A binder for the YbhB/YbcL family Raf kinase inhibitor-like protein of Staphylococcus aureus faces a mixed chemical problem. The site presents strand backbone that needs hydrogen-bond partners, aliphatic and aromatic side chains that need shelter from water, and loops carrying polar and charged groups.

The target sequence is: MKINTEFKGNNIPYEYAAGADISDLINGNPIKSFPFEITELPKDTKYLAWSLIDYDAIPVCGFAWIHWSVANVSITGDSISIKADLSRTKGDYVQGKNSFTSGLLAEDFSEIENHYVGPTPPDKDHQYELTAVSYTHL

The starting design, a 94-residue minibinder, is: MKILRYAVFAAPIDDDGDFEIIDEGEVPDDVTDEELEELARAIAEDYAEASGSGNPVFLTLNVYHEDGTPIRAVAVIYAPDLPGPHTLRLRAPQ

Here is the predicted structure of the unmutated complex.
Amino acid sequence: MKINTEFKGNNIPYEYAAGADISDLINGNPIKSFPFEITELPKDTKYLAWSLIDYDAIPVCGFAWIHWSVANVSITGDSISIKADLSRTKGDYVQGKNSFTSGLLAEDFSEIENHYVGPTPPDKDHQYELTAVSYTHL
Amino acid sequence: MKILRYAVFAAPIDDDGDFEIIDEGEVPDDVTDEELEELARAIAEDYAEASGSGNPVFLTLNVYHEDGTPIRAVAVIYAPDLPGPHTLRLRAPQ
């Protein structure tokens, strides 16, 4: 299994991050998810799940920050293209809670807590790990 | 140096809960990332069994000094029939 992007230097394009258009923000948070492709899926794969995690958030907020978690994306074949803005697109897949749901936060983030929230690192450039898994049943 | 503290945060897929601590404990201060991943996977397995949903489990295990200073974390996406995970590192500028 391989995760592929068209991103130059593996940099998340600004439109999915701090440079998002105003129509793609909720309370200053980017909500348009970036596209990517998964190829060379194991035979008999039926579903995908993935997470996007910022470990560089640990010195900033005290724990690793989950920006996106997705499960039960249906697969036919050995590859899939994840289109831009999947997070706002209805489907049979599910989106889990991100770190905006933390009980340590005072604000109400209910609009974005089951959603992609794009990178806006406050202190420096951050690395984000997109980790995917494939599975055969629910 | 004797011990480190850990907290395990769940990212619920199918409940009404917040991102919350589901387990806490102590590990030796010479613990490896592989040992932390094994611990996180075991906790995820117990959580998956208790939920009964069949959905994948998303966890982070966060490690702290005794004084609460954060050190590092590991993450797990758990399901009983998963082939090995694949990770791509991306970057976003400030």
């Amino acid at each position: 299994m391989k995760i592929n992007t068209e991103f130059k230097g593996n940099n998340i394009p600004y439109e999915y991050a701090a440079g998002a258009d105003i129509s793609d923000l909720i309370n200053g948070n980017p909500i348009k998810s970036f596209p990517f492709e998964i190829t060379e899926l194991p035979k008999d794969t039926k579903y995908l799940a993935w997470s996007l995690i910022d470990y560089d958030a640990i010195p900033v907020c005290g724990f690793a920050w989950i920006h996106w978690s997705v499960a039960n994306v249906s697969i036919t074949g050995d590859s899939i293209s994840i289109k831009a803005d999947l997070s706002r697109t209805k489907g049979d897949y599910v989106q889990g809670k991100n770190s905006f749901t933390s009980g340590l936060l005072a604000e109400d983030f209910s609009e974005i807590e089951n959603h992609y929230v794009g990178p806006t690192p406050p202190d420096k450039d951050h690395q984000y790990e997109l980790t995917a898994v494939s599975y055969t049943h629910l | 140096m004797k011990i480190l503290r850990y907290a395990v945060f769940a990212a619920p897929i199918d409940d009404d809960g917040d991102f919350e601590i589901i387990d806490e404990g102590e590990v030796p201060d010479d613990v490896t990332d592989e040992e932390l991943e094994e611990l996180a996977r075991a906790i995820a397995e117990d959580y998956a069994e208790a939920s009964g949903s069949g959905n994948p489990v998303f966890l982070t295990l966060n490690v702290y000094h005794e004084d609460g200073t954060p050190i590092r974390a590991v993450a797990v996406i758990y399901a009983p029939d998963l082939p090995g995970p694949h990770t791509l590192r991306l970057r976003a500028p400030q």

All structures and outcomes here reflect a prediction model's reading of the interface, not an experiment. Each trial makes one swap in the binder and is compared with the parent sequence, meaning the best design up to that point.

Trial 1 makes the swap L82A in a binder loop, where leucine rests against the target's S134 and Y135. The change is predicted to strengthen binding, and A82 enters the parent sequence. Alanine only grazes those two residues, and the binder's F58 loses contact with target W50. These losses do not explain the gain, though a smaller side chain may let the loop settle more comfortably.

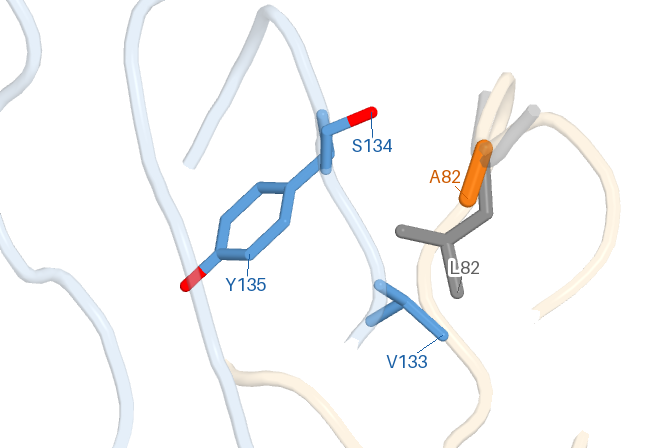
L82A beside target V133, S134 and Y135, with the old side chain in gray, the new one in orange and target residues in blue. Throughout, dashed lines are the polar contacts of just the one model drawn; the text goes by what most predictions agree on, which may be fewer bonds.

In trial 2, P93R replaces a proline near the end of the binder's fifth strand that lies against target Y14. The swap is predicted to be tolerated, without benefit, so proline stays. Arginine keeps the Y14 contact and also reaches target D125. The charges are complementary, but no salt bridge appears, and any attraction may be offset by the cost of ordering a flexible side chain.

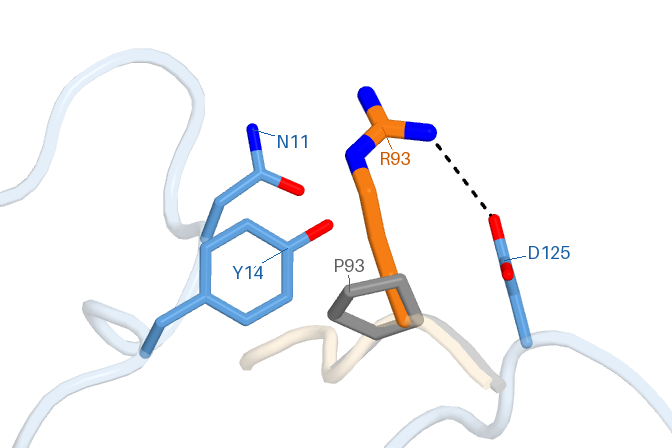
P93R with target N11, Y14 and D125.

Trial 3 changes the binder's C-terminal residue with Q94R. The glutamine lies along the target loop of P122, D123 and K124, hydrogen-bonding to the backbone of P122 and, through its own backbone, to D125. Predicted binding is essentially unchanged, and the swap is not kept. Arginine reproduces all these contacts, which suggests that either long polar side chain can serve.

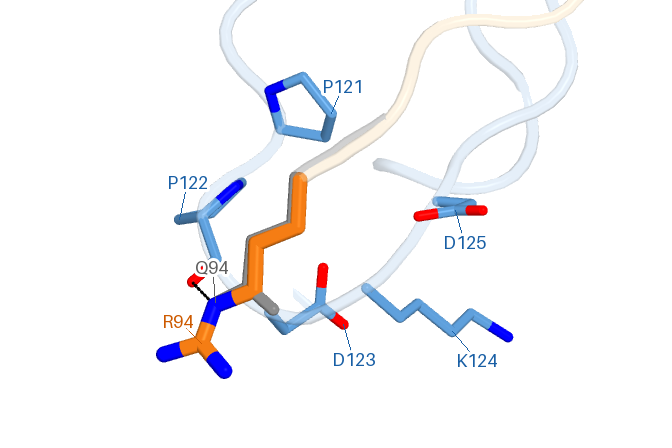
Q94R alongside the target loop from P121 to D125.

Trial 4 tests L90F in the fifth strand. Leucine sits among the target's N10, I12 and F34 while its backbone pairs with target Y128. This swap is predicted to weaken binding, and the parent sequence retains leucine. Phenylalanine preserves those contacts and adds target T5, F7 and L130. The rigid ring probably crowds a largely hydrophobic pocket, so touching more residues need not mean fitting better.

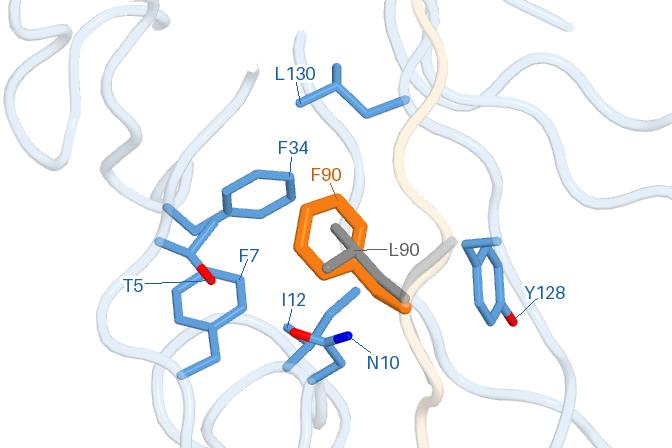
L90F among target T5, F7, N10, I12, F34, Y128 and L130.

Trial 5 reverses a charge in the binder's fourth strand with R72E, where arginine only brushes target I58. The prediction is neutral, leaving the parent sequence as it is. Glutamate makes the same marginal contact, so this position seems too peripheral for its charge to matter.

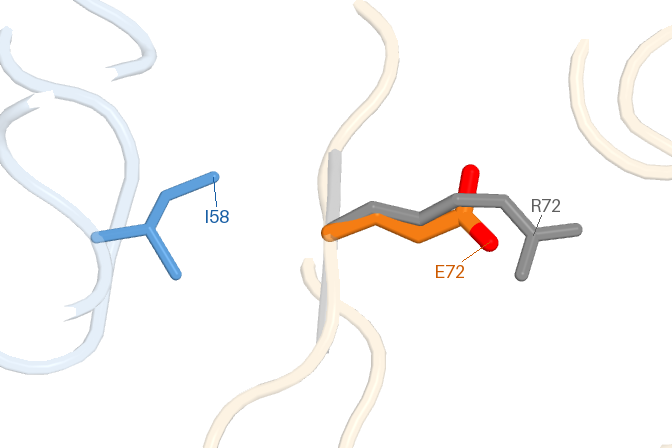
R72E near target I58.

In trial 6, L88M alters a fifth-strand residue that touches target I3 and pairs its backbone with target L130. Methionine is predicted to be tolerated but is not adopted. It holds both interactions and extends to the target's N4 and T5. The extra reach may be worth about as much as the greater flexibility costs.

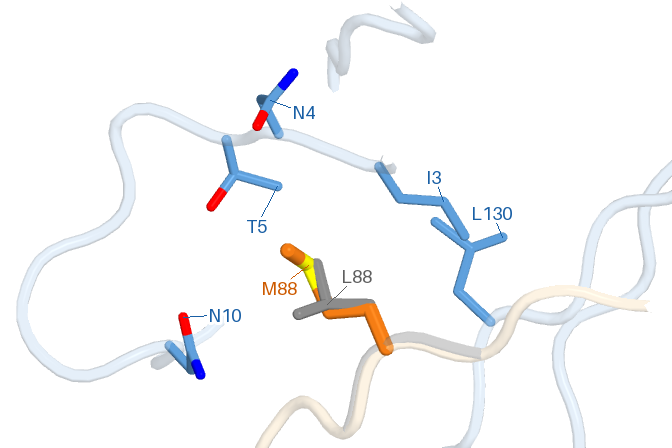
L88M with target I3, N4, T5, N10 and L130.

Trial 7 introduces R91N on the same strand, where arginine forms backbone hydrogen bonds with the target's N10 and I12. Modelled binding stays about level, and R91 remains. Asparagine makes the same bonds. Because these belong to the main chain, side-chain length and charge plausibly count for little.

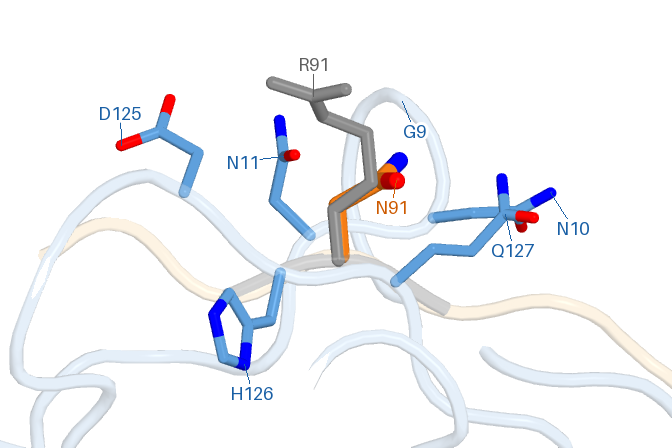
R91N with target G9, N10, N11, D125, H126 and Q127.

The swap in trial 8 is H86D, early in the fifth strand. Histidine touches target M1, hydrogen-bonds to its backbone, and pairs main chain to main chain with target A132. The change is predicted to make little difference and is set aside. Aspartate keeps the A132 pairing, touches target M1 and I3, and bonds to the backbone of I3 instead of M1. One polar contact appears to stand in for another.

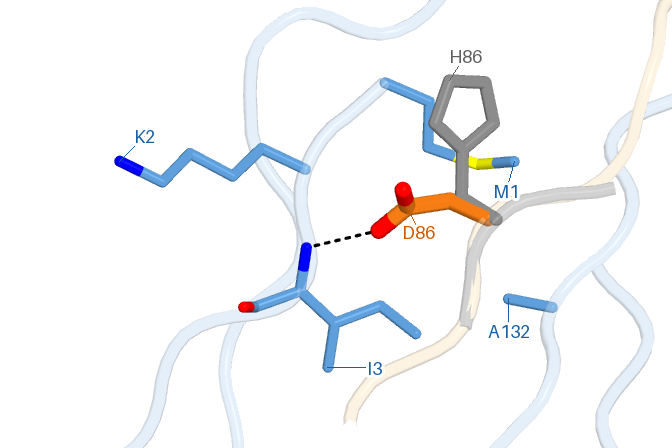
H86D next to target M1, K2, I3 and A132.

Trial 9 applies R89F to a fifth-strand arginine that forms a salt bridge with target E129. The swap is predicted to be tolerated, and the parent sequence does not change. Phenylalanine lies against the target's Q127 and E129, and its backbone hydrogen-bonds to target N10. These contacts may compensate for the salt bridge, or the bridge may contribute little in the first place.

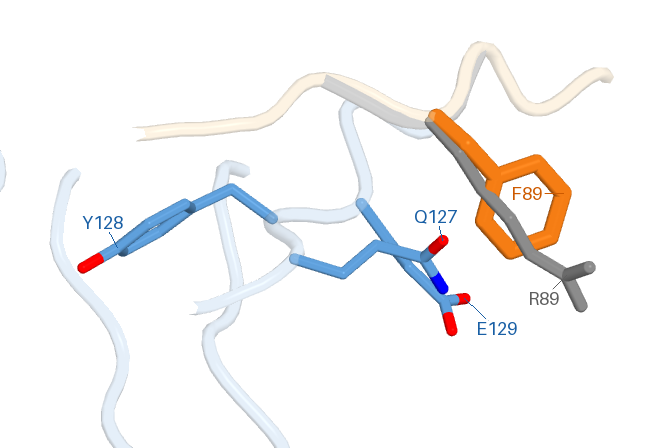
R89F with target Q127, Y128 and E129.

Trial 10 makes P83E in the binder loop that holds A82. The proline has only glancing contact with the target's P42 and S134. This swap is predicted to be advantageous, and the parent sequence now carries both A82 and E83. Glutamate settles against P42 and forms a backbone hydrogen bond with S134. Nearby, binder D81 gains packing and a hydrogen bond with target T136. Proline lacks an amide hydrogen and restricts the backbone, so its removal may extend the pairing between the chains, whatever the new charge contributes. Binder F58 also regains target W50, but that contact returns in many trials with no benefit.

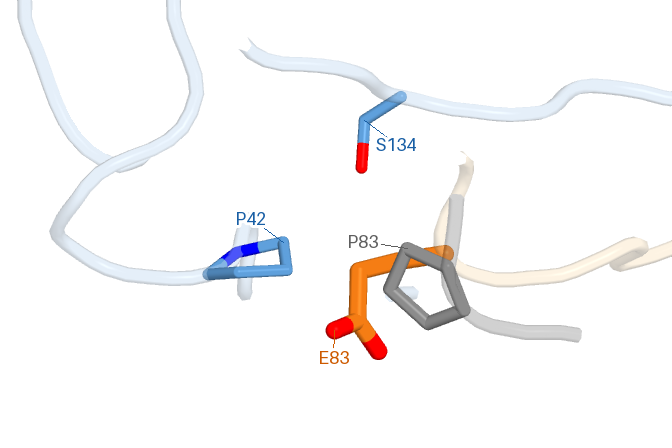
P83E beside target P42 and S134.

In trial 11, A75V enlarges a fourth-strand alanine that lightly touches the target's I53 and Y55. The swap is predicted to be severely damaging and is discarded. Valine presses on both residues and makes a backbone hydrogen bond to Y55, while binder F19 loses target F63 and binder L90 loses target L130. A likely reading is that the branched side chain wedges the surfaces apart. Light contact does not always imply spare room.

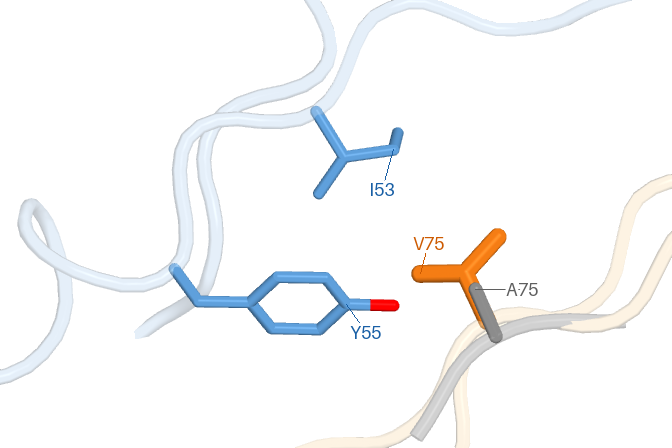
A75V with target I53 and Y55.

Trial 12 tests A92V in the fifth strand, where alanine sits against the target's P119 and Y128 and pairs its backbone with H126. Binding is predicted to weaken, so alanine stays. Valine keeps these contacts and adds target I12 and P121. Some contacts appear elsewhere, but the losses include binder Q94's packing against target P122 and binder D81's hydrogen bond to target H137. The added bulk probably shifts a closely fitted strand.

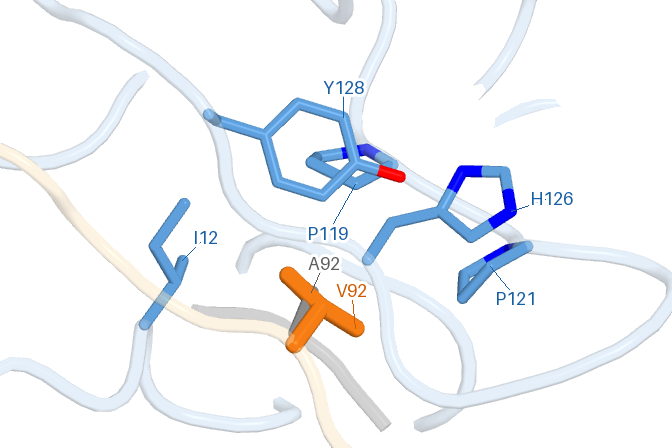
A92V among target I12, P119, P121, H126 and Y128.

Trial 13 makes the swap I77G in the fourth strand, where isoleucine contacts the target's W50, T131 and V133. The computed result is much weaker binding, and the parent sequence keeps I77. Glycine manages only a faint contact with V133, and binder F58 trades target S69 and A71 for A49. Removing the side chain likely leaves a hydrophobic gap, and glycine may also loosen the strand.

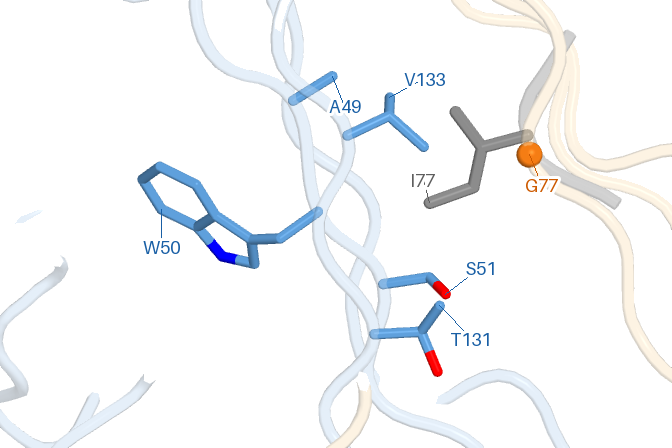
I77G with target A49, W50, S51, T131 and V133.

In trial 14, P56E replaces a binder loop proline that rests on the target's A71 and Y135. The swap is predicted to be damaging and is not carried forward. Glutamate still touches both and hydrogen-bonds to Y135, but the neighbouring binder residue N55 loses its hydrogen bond to target N72. In contrast to position 83, this loop may depend on proline's rigidity, or a carboxylate may sit poorly on this fairly nonpolar patch.

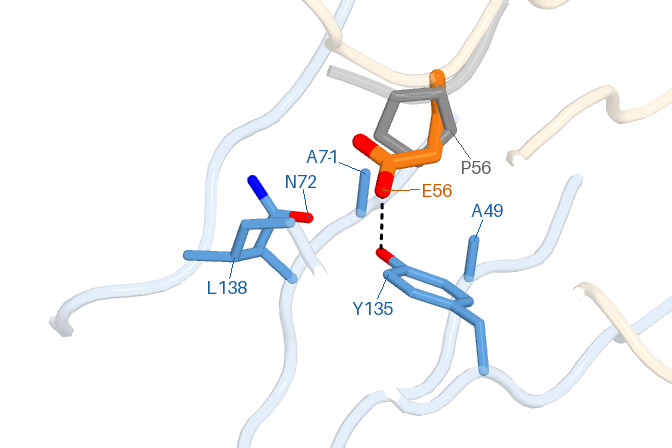
P56E near target A49, A71, N72, Y135 and L138.

Trial 15 introduces D14L in a binder loop, where aspartate touches target V94 and shares a backbone hydrogen bond with target Q95. Leucine is predicted to be tolerated, with no gain, and D14 stays. Both interactions persist, and new backbone hydrogen bonds reach the target's K97 and N114, while binder I13 loses target G96. The loop seems to hold on largely through its main chain.

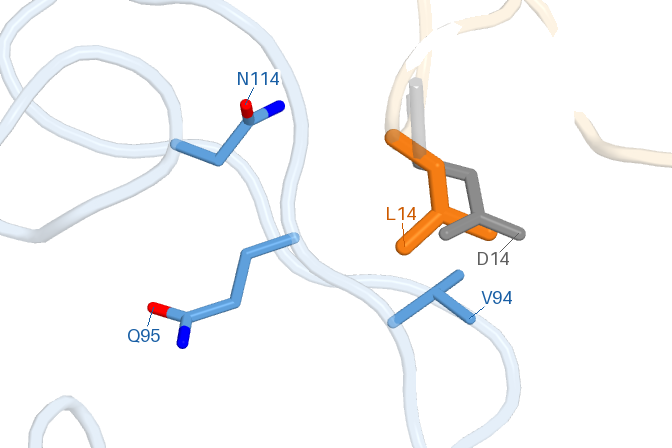
D14L with target V94, Q95 and N114.

Trial 16 repeats P93R, now on a parent sequence containing E83, with the proline still against target Y14. The predicted effect is again neutral, and the swap is dropped. Arginine touches target Y14 and D125 as before, supporting the inference that reaching this aspartate adds little.

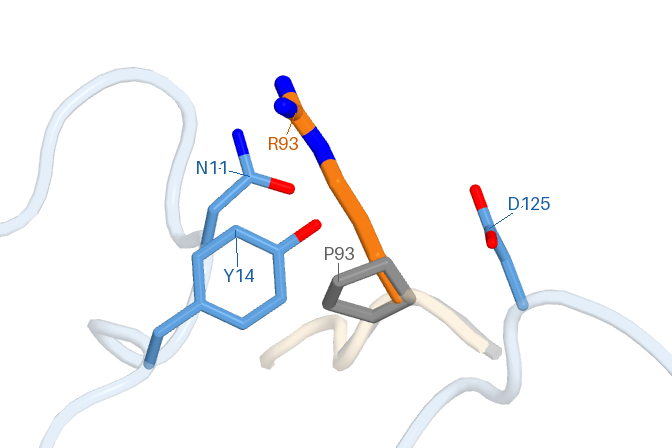
P93R in the E83 background, with target N11, Y14 and D125.

The best design overall combines L82A and P83E. Its interface is modelled with confidence, and it is predicted to be far better than the starting design.

Its sequence is: MKILRYAVFAAPIDDDGDFEIIDEGEVPDDVTDEELEELARAIAEDYAEASGSGNPVFLTLNVYHEDGTPIRAVAVIYAPDAEGPHTLRLRAPQ

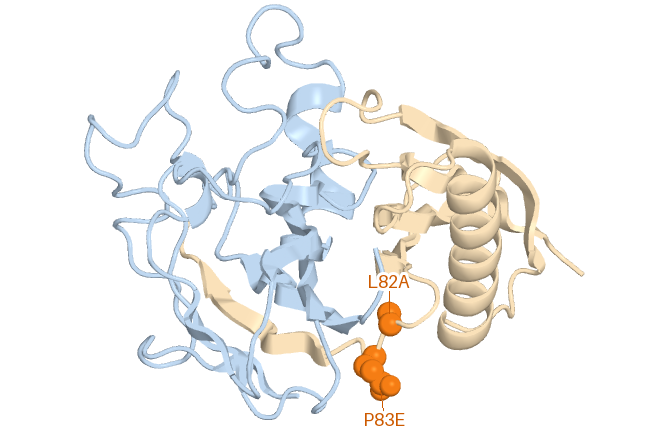
The whole final complex, with the target in pale blue, the binder in pale orange and the side chains changed by L82A and P83E as orange spheres.

For this target, the predictions favor extended backbone pairing, with binder residues 86, 88, 90 and 92 bonded to target A132, L130, Y128 and H126, and residue 83 continuing the pattern to S134. In the loop leading into that strand, they prefer a small alanine at 82 and glutamate over proline at 83. They also favor closely sized nonpolar side chains on the binder: isoleucine at 77, leucine at 90, alanine at 75 and 92, and proline at 56. The binder's F9, F19 and F58 supply aromatic packing, though no swap tests them.

Binder positions 14, 72, 86, 88, 89, 91, 93 and 94 accept the alternatives tried, with no predicted gain. The changes that the predictions disfavor are extra bulk at 90 or 92, glutamate at 56 and, most strongly, enlarging the alanine at 75 or removing the side chain at 77.